Client: The target is a four helix bundle protein from Verrucomicrobiota: MSHHHFEELEVWKRSCRLSVEVLQLVEGMTLWALRDQIARSCISVPSNIAEGAERETDKEFRRFLNIAKGSAGELRTQLFIGTKAGYFDPEITKKLTTEAKEISNMIQGLSKTLKIPE

The starting minibinder is: DSPLTEREQRAFDEILRRIVEAYDRNGGRLDEDVGVAIINEVAEEFGYSMGQIAIIIFKVWANNDGKVSANFKRQFKELLLELFR

Computed backbone of the complex, before any changes:
Amino acid sequence: MSHHHFEELEVWKRSCRLSVEVLQLVEGMTLWALRDQIARSCISVPSNIAEGAERETDKEFRRFLNIAKGSAGELRTQLFIGTKAGYFDPEITKKLTTEAKEISNMIQGLSKTLKIPE
Amino acid sequence: DSPLTEREQRAFDEILRRIVEAYDRNGGRLDEDVGVAIINEVAEEFGYSMGQIAIIIFKVWANNDGKVSANFKRQFKELLLELFR
């Protein structure tokens, strides 16, 4: 099943909007190592969704969706760590981690719709 | 996360140049429709899909060195949110 129009996928759009919000959040952060890890994790979500959607088979698409889901989990953990360490407003990061969890659920749902020949 | 290619960097530089020019000509305000049009035009000129352009923008944004005002950054954020609406 081809998904050559990934720009129309709601999960991709939402992961892009999440990336915008997260990148804005960490821009002024002085702990560079954590900032860089968070930036990589949030960008990896839409990047892997797009990469998988450009592949020729649903098996490859599912593989990249699994990577994207993993990146969403990393992002949630890193936002949690930064919040507990006092770098972020907990109210803002609660919204972001909630969105990341919803995106993870959408990735899982999309992955389940893929028909993988055996 | 692969580093940007030279061509990808040029595409971003062109987007930024045109958006900053539009922002300056409009008294420090960025019209979202104009910004979206610029992004789409540059993507077409370089042969990039919207997905490819989005990732290019995110990678460069993450490496921001403070070259632009806080007001521009805020408006650019709103532009990107509209682009992915």
């Amino acid at each position: 099943m081809s998904h050559h129009h990934f720009e129309e996928l709601e999960v991709w759009k939402r992961s892009c909007r999440l990336s915008v919000e997260v990148l804005q959040l960490v821009e002024g952060m002085t702990l560079w190592a954590l900032r860089d890890q968070i930036a990589r994790s949030c960008i990896s979500v839409p990047s892997n969704i797009a990469e998988g959607a450009e592949r020729e088979t649903d098996k490859e698409f599912r593989r990249f969706l699994n990577i994207a889901k993993g990146s969403a989990g990393e992002l949630r953990t890193q936002l949690f760590i930064g919040t507990k360490a006092g770098y972020f407003d907990p109210e803002i990061t609660k919204k972001l981690t909630t969105e990341a969890k919803e995106i993870s659920n959408m990735i899982q749902g999309l992955s389940k719709t893929l028909k993988i020949p055996e | 996360d692969s580093p940007l290619t030279e061509r990808e960097q040029r595409a971003f530089d062109e987007i930024l140049r045109r958006i900053v020019e539009a922002y300056d000509r409009n008294g420090g305000r960025l019209d979202e429709d104009v910004g979206v049009a610029i992004i789409n035009e540059v993507a077409e000129e370089f042969g990039y899909s919207m997905g490819q352009i989005a990732i290019i923008i995110f990678k460069v944004w993450a490496n921001n060195d403070g070259k632009v005002s806080a007001n521009f950054k805020r408006q650019f954020k709103e532009l990107l949110l509209e682009l992915f609406r």

Consultant: All structures and binding effects here are computed predictions, not measurements.

Client: The first candidate has lysine in place of the binder's Phe84, which in helix 4 rests on the target's Trp12, Cys16 and Val20. Does predicted binding improve over the start?

Consultant: No, it declines, and the start remains the running best. No reliable binding position emerges, probably because a charged, flexible chain cannot replace an aromatic ring on this hydrophobic patch.

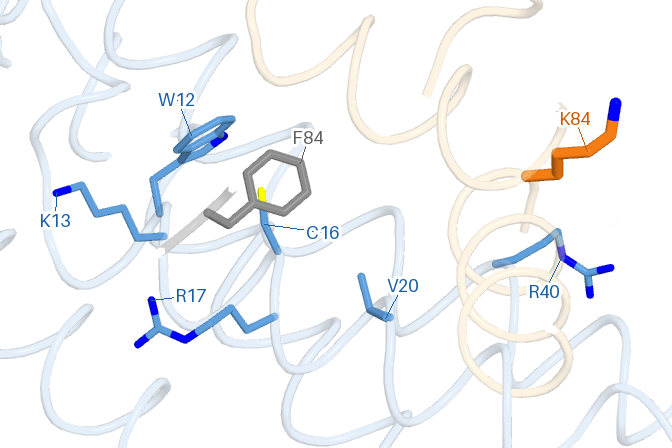
Lysine (orange) in place of Phe84 (gray), overlaid on the earlier pose, with target residues in blue, including Trp12, Cys16 and Val20. The close-ups each come from a single predicted structure, whose polar contacts are dashed; the text goes by what most predictions agree on, which may be fewer bonds.

Client: Next come methionine in place of Asp1, which grazes target Arg40, and proline in place of Gly51, whose helix 3 backbone hydrogen-bonds to target Glu7. Gain, loss or no change?

Consultant: A large predicted gain, and both carry forward. Met1 lies against the target's Arg40 and Ile43, and Pro51 against its Phe6, Trp12 and Ala50. Added nonpolar contact likely helps, though neither substitution can be credited alone.

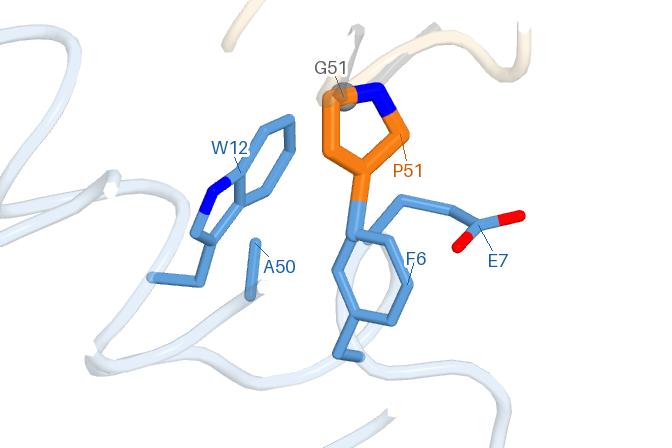
Proline in place of Gly51, with target Phe6, Glu7, Trp12 and Ala50.

Client: In helix 4, binder Leu81 touches target Arg17 and Val20, with a backbone hydrogen bond to the arginine. With isoleucine in its place, is binding tighter than for the running best?

Consultant: No, it is predicted to be far weaker, with no dependable pose. The site may need leucine's particular shape, and isoleucine branches closer to the backbone.

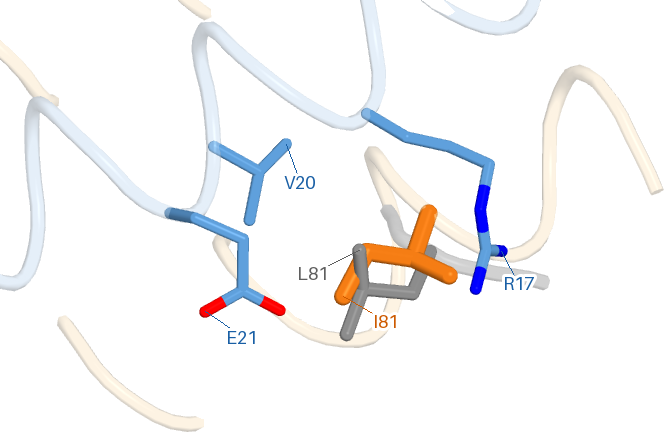
Isoleucine in place of Leu81, overlaid on the earlier pose, with target Arg17, Val20 and Glu21.

Client: Take lysine in place of that same Leu81, plus methionine in place of Leu16 and phenylalanine in place of Tyr48, two binder residues without lasting target contact. Would you expect a destabilised complex?

Consultant: Yes, it is likely destabilised severely, and its geometry is uncertain. Lysine may lose the fit against target Val20 and repel Arg17, but the other substitutions could contribute.

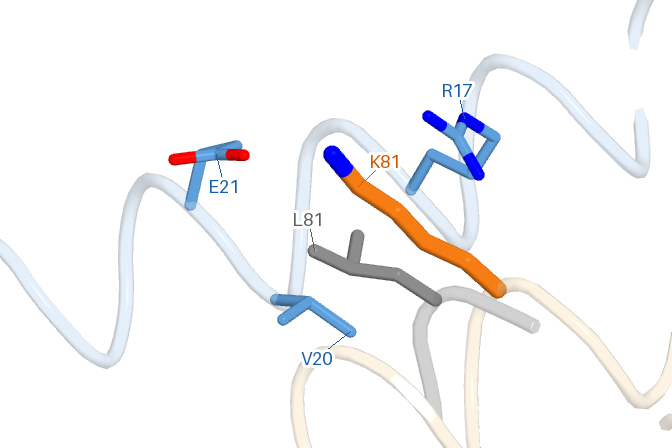
Lysine in place of Leu81, overlaid on the earlier pose, with target Arg17, Val20 and Glu21.

Client: Consider leucine in place of Ala62, which skims target Leu23, Ala39 and Ile43, with glutamate in place of Phe84 on the hydrophobic patch. Is affinity gained or lost?

Consultant: Predicted affinity falls sharply, and the binder has no clear placement. Burying a carboxylate is probably costly, and leucine may crowd the space alanine occupies.

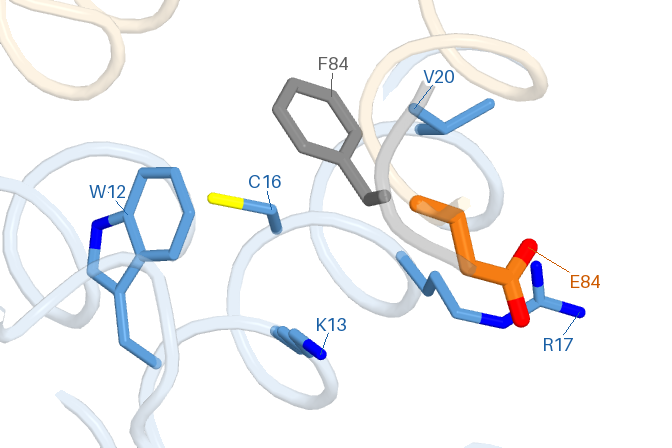
Glutamate in place of Phe84, overlaid on the earlier pose, with target Trp12, Cys16 and Val20.

Client: Binder Lys77, in helix 4, leans on target Gln24. Could glutamate in its place cost some grip?

Consultant: Yes, the modelled grip loosens greatly, leaving no trustworthy contacts. The reversed charge may be repelled by the target's nearby Glu27.

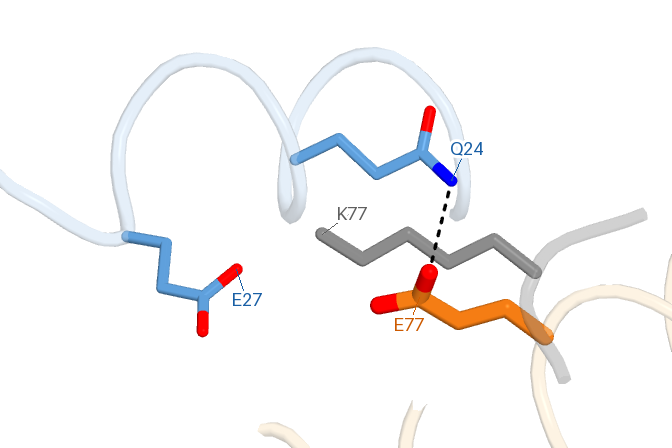
Glutamate in place of Lys77, with target Gln24 and Glu27.

Client: In helix 3, Pro51 meets target Phe6, Trp12 and Ala50, while Ile55 meets target Ser47. Does binding improve with isoleucine in place of Pro51 and alanine in place of Ile55?

Consultant: No, predicted binding declines steeply, without a settled pose. Alanine may leave a gap and isoleucine may fit less neatly than proline's ring, but their effects cannot be separated.

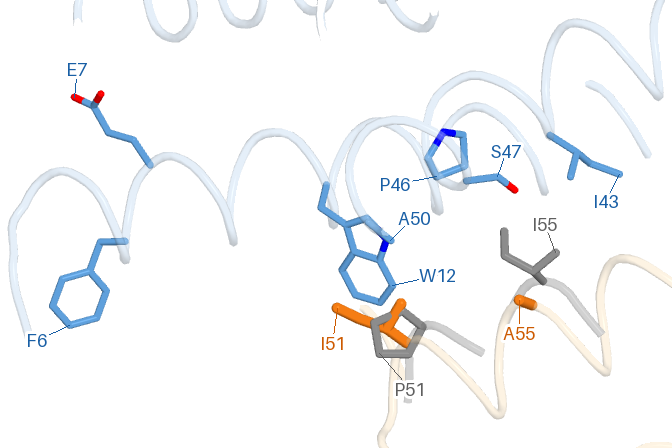
Isoleucine in place of Pro51 and alanine in place of Ile55, with target Phe6, Trp12, Ser47 and Ala50.

Client: Alanine in place of Ile55 now joins tyrosine in place of Leu80 and methionine in place of Phe84. Both helix 4 residues touch target Val20. Gain, loss or no change?

Consultant: A large predicted loss, with no credible bound arrangement. Reshaping hydrophobic side chains on both helices probably spoils the fit, though no single substitution can be blamed.

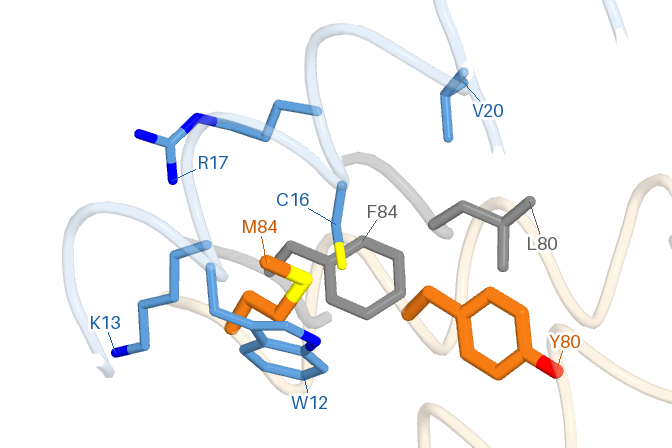
Methionine in place of Phe84 and tyrosine in place of Leu80, with target Trp12, Cys16 and Val20.

Client: Binder Val60, in helix 3, makes no consistent target contact. Does a candidate with glycine in its place bind more tightly?

Consultant: Yes, it is predicted to, and it becomes the running best. Gly60 stays off the target too. Binder Ala54 and Lys59 gain contact with target Trp12 and Ile43 respectively, while Pro51 loses target Ala50 and Trp61 loses target Gln24. The helix may settle differently, but the contacts give no clear explanation.

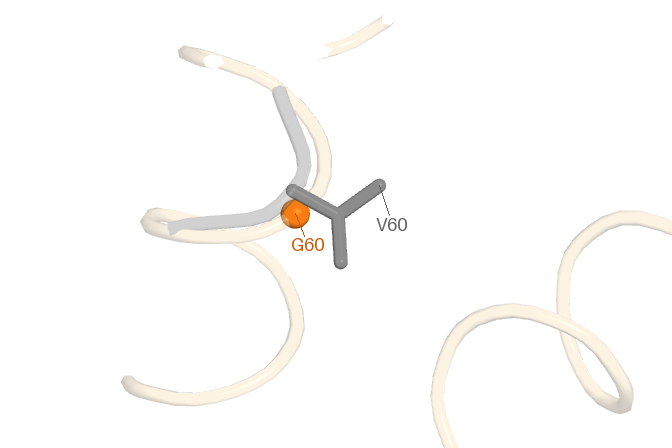
Glycine in place of Val60, with no target residue near enough to show.

Client: Would you expect leucine in place of Phe84, still on target Trp12, Cys16 and Val20, to destabilise the complex?

Consultant: Yes, strong destabilisation is predicted, and the docking becomes uncertain. Hydrophobicity alone seems insufficient here; the patch probably needs the broad, flat ring.

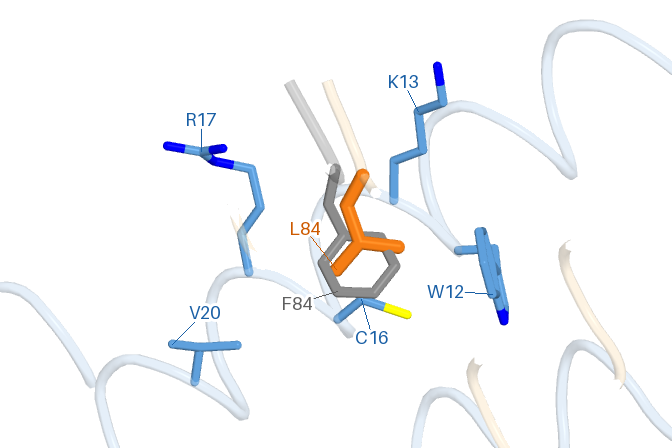
Leucine in place of Phe84, with target Trp12, Cys16 and Val20.

Client: Explain how affinity responds to glutamate in place of Ala62, beside target Leu23, Ala39 and Ile43, and phenylalanine in place of Leu81, against target Arg17 and Val20.

Consultant: Much of the predicted affinity is lost, and no convincing pose remains. A charge in nonpolar surroundings, an oversized ring at position 81, or both could be responsible.

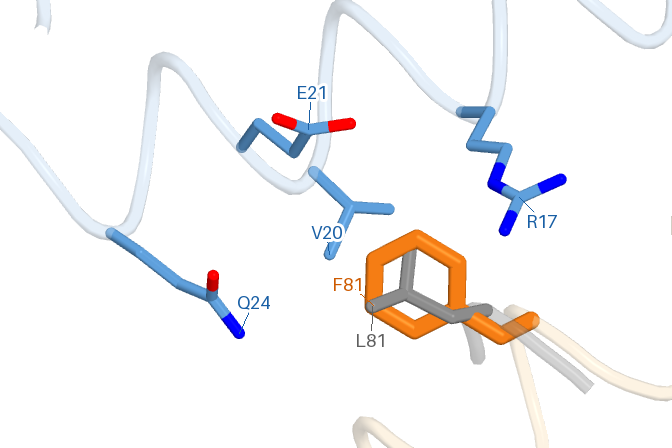
Phenylalanine in place of Leu81, with target Arg17, Val20, Glu21 and Gln24.

Client: Binder Pro51 touches target Trp12, Lys73 forms a salt bridge with target Glu27, and Leu81 covers target Arg17 and Val20. Could phenylalanine in place of Pro51, histidine in place of Lys73 and arginine in place of Leu81 cost grip?

Consultant: Yes, the computed grip loosens greatly, and the binder sits differently. Phe51 meets target Leu23, Val26, Glu27 and Arg35; His73 meets target Phe6, Ala50 and Glu54; Arg81 only brushes target Ser44 and Asn48. The substitutions together probably undo the original fit.

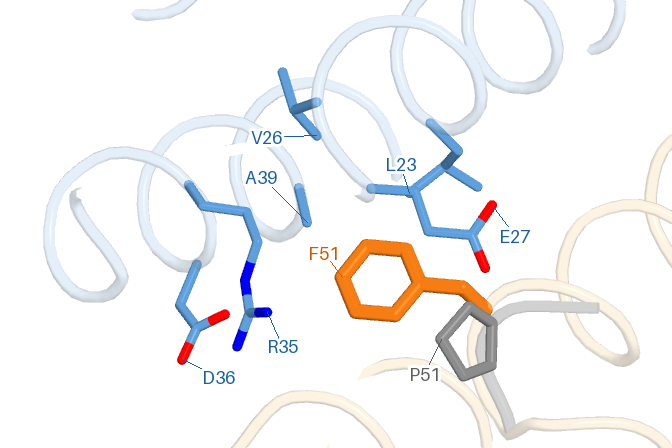
Phenylalanine in place of Pro51, with the old binder overlaid on the new pose near target Leu23, Val26, Glu27 and Arg35.

Client: This candidate has leucine in place of Ile19 in helix 1, glycine in place of Asn64 in a loop, and glutamate in place of Arg74 in helix 4. None of the old residues steadily contacts the target. Does binding improve?

Consultant: Yes, predicted binding improves, and all three carry forward. Glu74 hydrogen-bonds to target Gln24, Leu19 and Gly64 stay clear, and binder Lys59 loses target Ile43. The new bond plausibly helps, but its share is unknown.

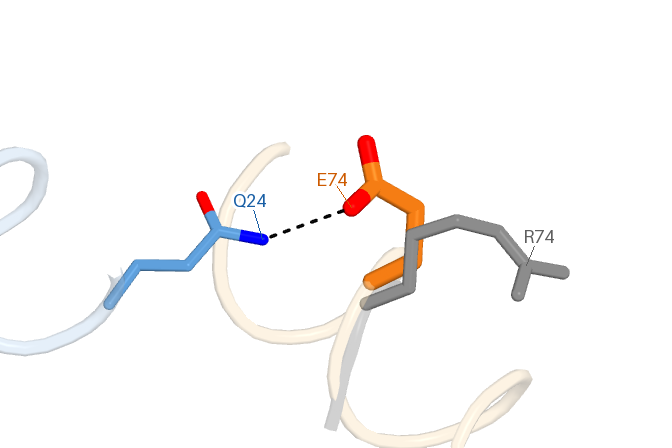
Glutamate in place of Arg74, with target Gln24.

Client: Binder Ile55 now nestles against target Ile43, Pro46 and Ser47. Gain, loss or no change from glycine in its place?

Consultant: A large predicted loss. Gly55 keeps none of those contacts, so removing the side chain likely leaves a hollow in the interface.

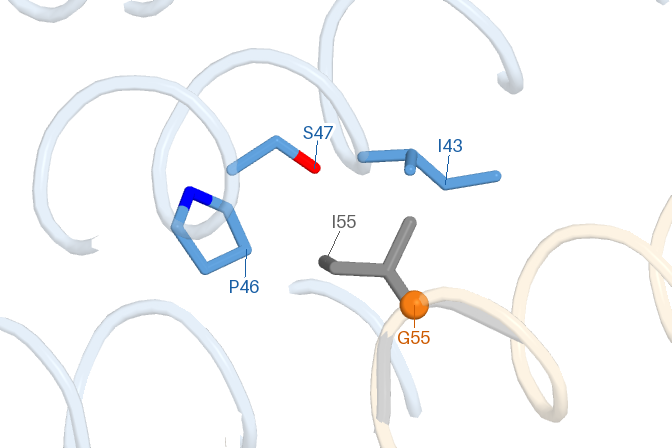
Glycine in place of Ile55, with target Ile43, Pro46 and Ser47.

Client: Binder Phe84 covers its usual patch and now makes a backbone hydrogen bond to target Arg17. Is binding tighter with valine in its place?

Consultant: No, it is modelled as far weaker. Val84 reaches only target Cys16. Binder Met50 picks up target Trp12, but Ile55 loses target Ile43, Leu80 loses target Val20, and Lys77 loses a salt bridge with target Glu21. Valine seems too small to span the patch, unsettling contacts elsewhere.

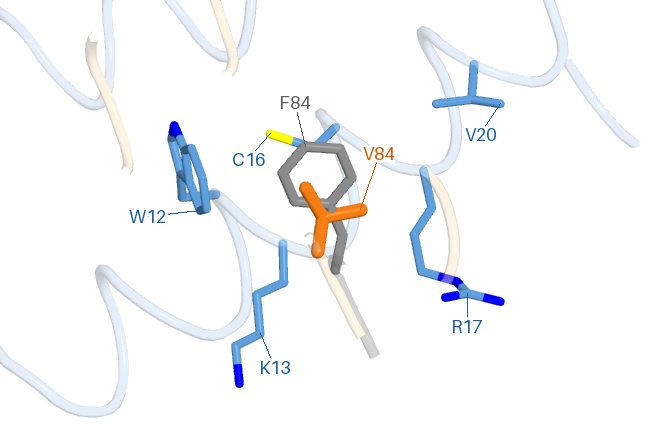
Valine in place of Phe84, with target Trp12, Cys16, Arg17 and Val20.

Client: In helix 3, binder Phe58 sits among target Cys16, Ser19, Val20, Leu23 and Ile43. Would you expect serine in its place to destabilise the complex?

Consultant: Yes, the complex is likely much less stable, with no well-defined pose. Small, polar serine presumably cannot fill the mostly hydrophobic groove between the target's helices.

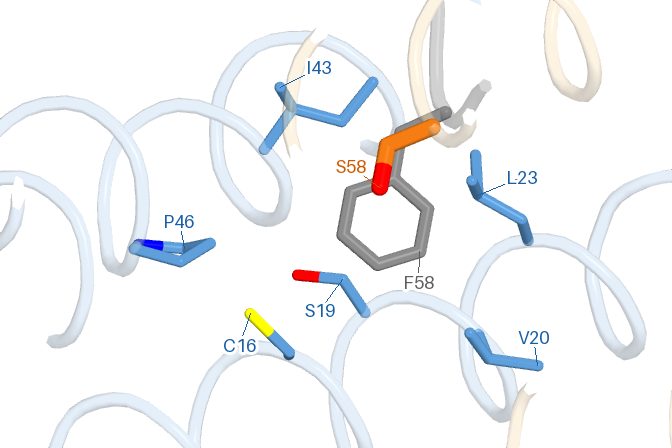
Serine in place of Phe58, with target Cys16, Ser19, Val20, Leu23 and Ile43.

Client: Does leucine in place of Gly66, a binder loop residue with no regular target contact, gain or lose affinity?

Consultant: It gains predicted affinity and becomes the running best. Leu66 does not engage the target either, so the contacts leave this result unexplained.

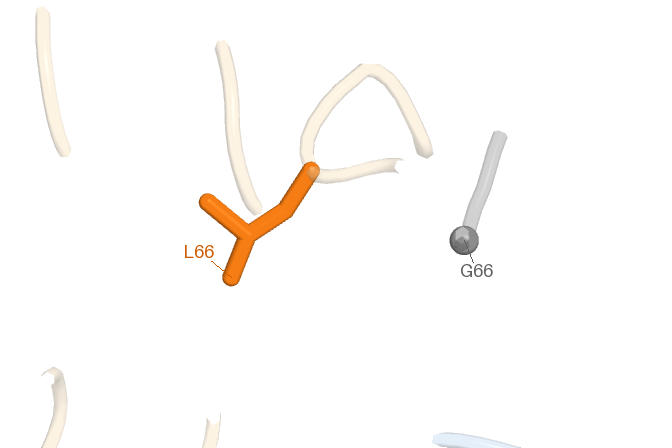
Leucine in place of Gly66, with the old binder overlaid on the new pose and no target residue close enough to draw.

Client: Binder Trp61, in helix 3, lies across target Val20, Leu23 and Gln24 and hydrogen-bonds to Glu27. Could methionine in its place cost grip?

Consultant: No, the predicted grip stays about the same, and the running best keeps tryptophan. Met61 touches only target Leu23, while binder Pro51 and Lys77 lose target Ala50 and Val20 respectively. Binder Asp65 gains a hydrogen bond to the backbone of target Gly28, which may compensate, although it also presses against the like-charged Glu27.

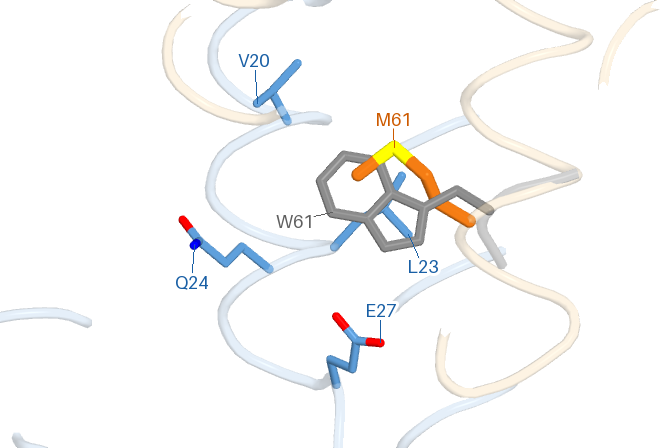
Methionine in place of Trp61, with target Val20, Leu23, Gln24 and Glu27.

Client: Binder Ala54 touches target Trp12, Leu81 touches target Arg17 and Val20, and Phe84 covers target Trp12, Cys16 and Val20. Does binding improve with valine in place of Ala54, tryptophan in place of Leu81 and aspartate in place of Phe84?

Consultant: No, predicted binding declines sharply. Val54 keeps target Trp12, Trp81 meets target Arg17 and Glu21, and Asp84 touches target Lys13 and Cys16. Salt bridges form from Asp84 to target Arg17 and from Lys77 to target Glu27. However, Pro51 loses target Ala50, Ile55 loses target Ile43, and Trp61 loses its hydrogen bond. The new charge pairs apparently cannot repay the lost hydrophobic contact.

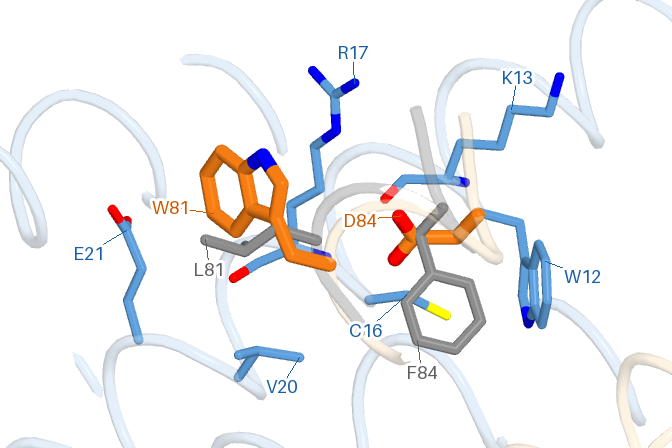
Aspartate in place of Phe84 and tryptophan in place of Leu81, with target Lys13, Cys16, Arg17 and Glu21.

Client: Which candidate ranks highest overall?

Consultant: The one combining Met1, Leu19, Pro51, Gly60, Gly64, Leu66 and Glu74, predicted to bind far better than the start: MSPLTEREQRAFDEILRRLVEAYDRNGGRLDEDVGVAIINEVAEEFGYSMPQIAIIIFKGWANGDLKVSANFKEQFKELLLELFR

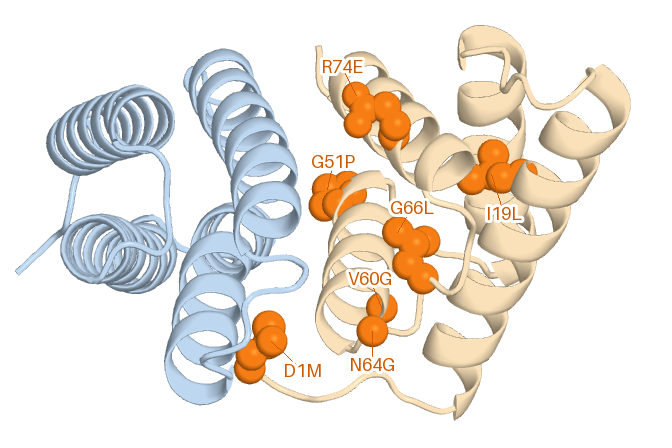
The whole final complex, with the target pale blue, the binder pale orange and side chains that differ from the start as orange spheres.

Client: What does this target want from a binder?

Consultant: The predictions favor closely fitted hydrophobic side chains on helices 3 and 4: Phe58 in the groove, Phe84 over target Trp12, Cys16 and Val20, Ile55 against target Ile43, Pro46 and Ser47, and Leu81 against target Arg17 and Val20. Met1 and Pro51, favored as a pair, extend that surface.

At the polar edge, they favor Lys77 near target Glu21 and Gln24. Lys73 pairs with target Glu27 and Glu74 bonds to target Gln24, though neither is tested alone. Position 61 accepts tryptophan or methionine, and Gly60 and Leu66 help without direct contact.

They argue against shrinking positions 55, 58 or 84, reversing the charge at 77, or putting charges into the hydrophobic contacts. Even isoleucine at 81 or leucine at 84 fares poorly, so shape appears to matter as well as hydrophobicity.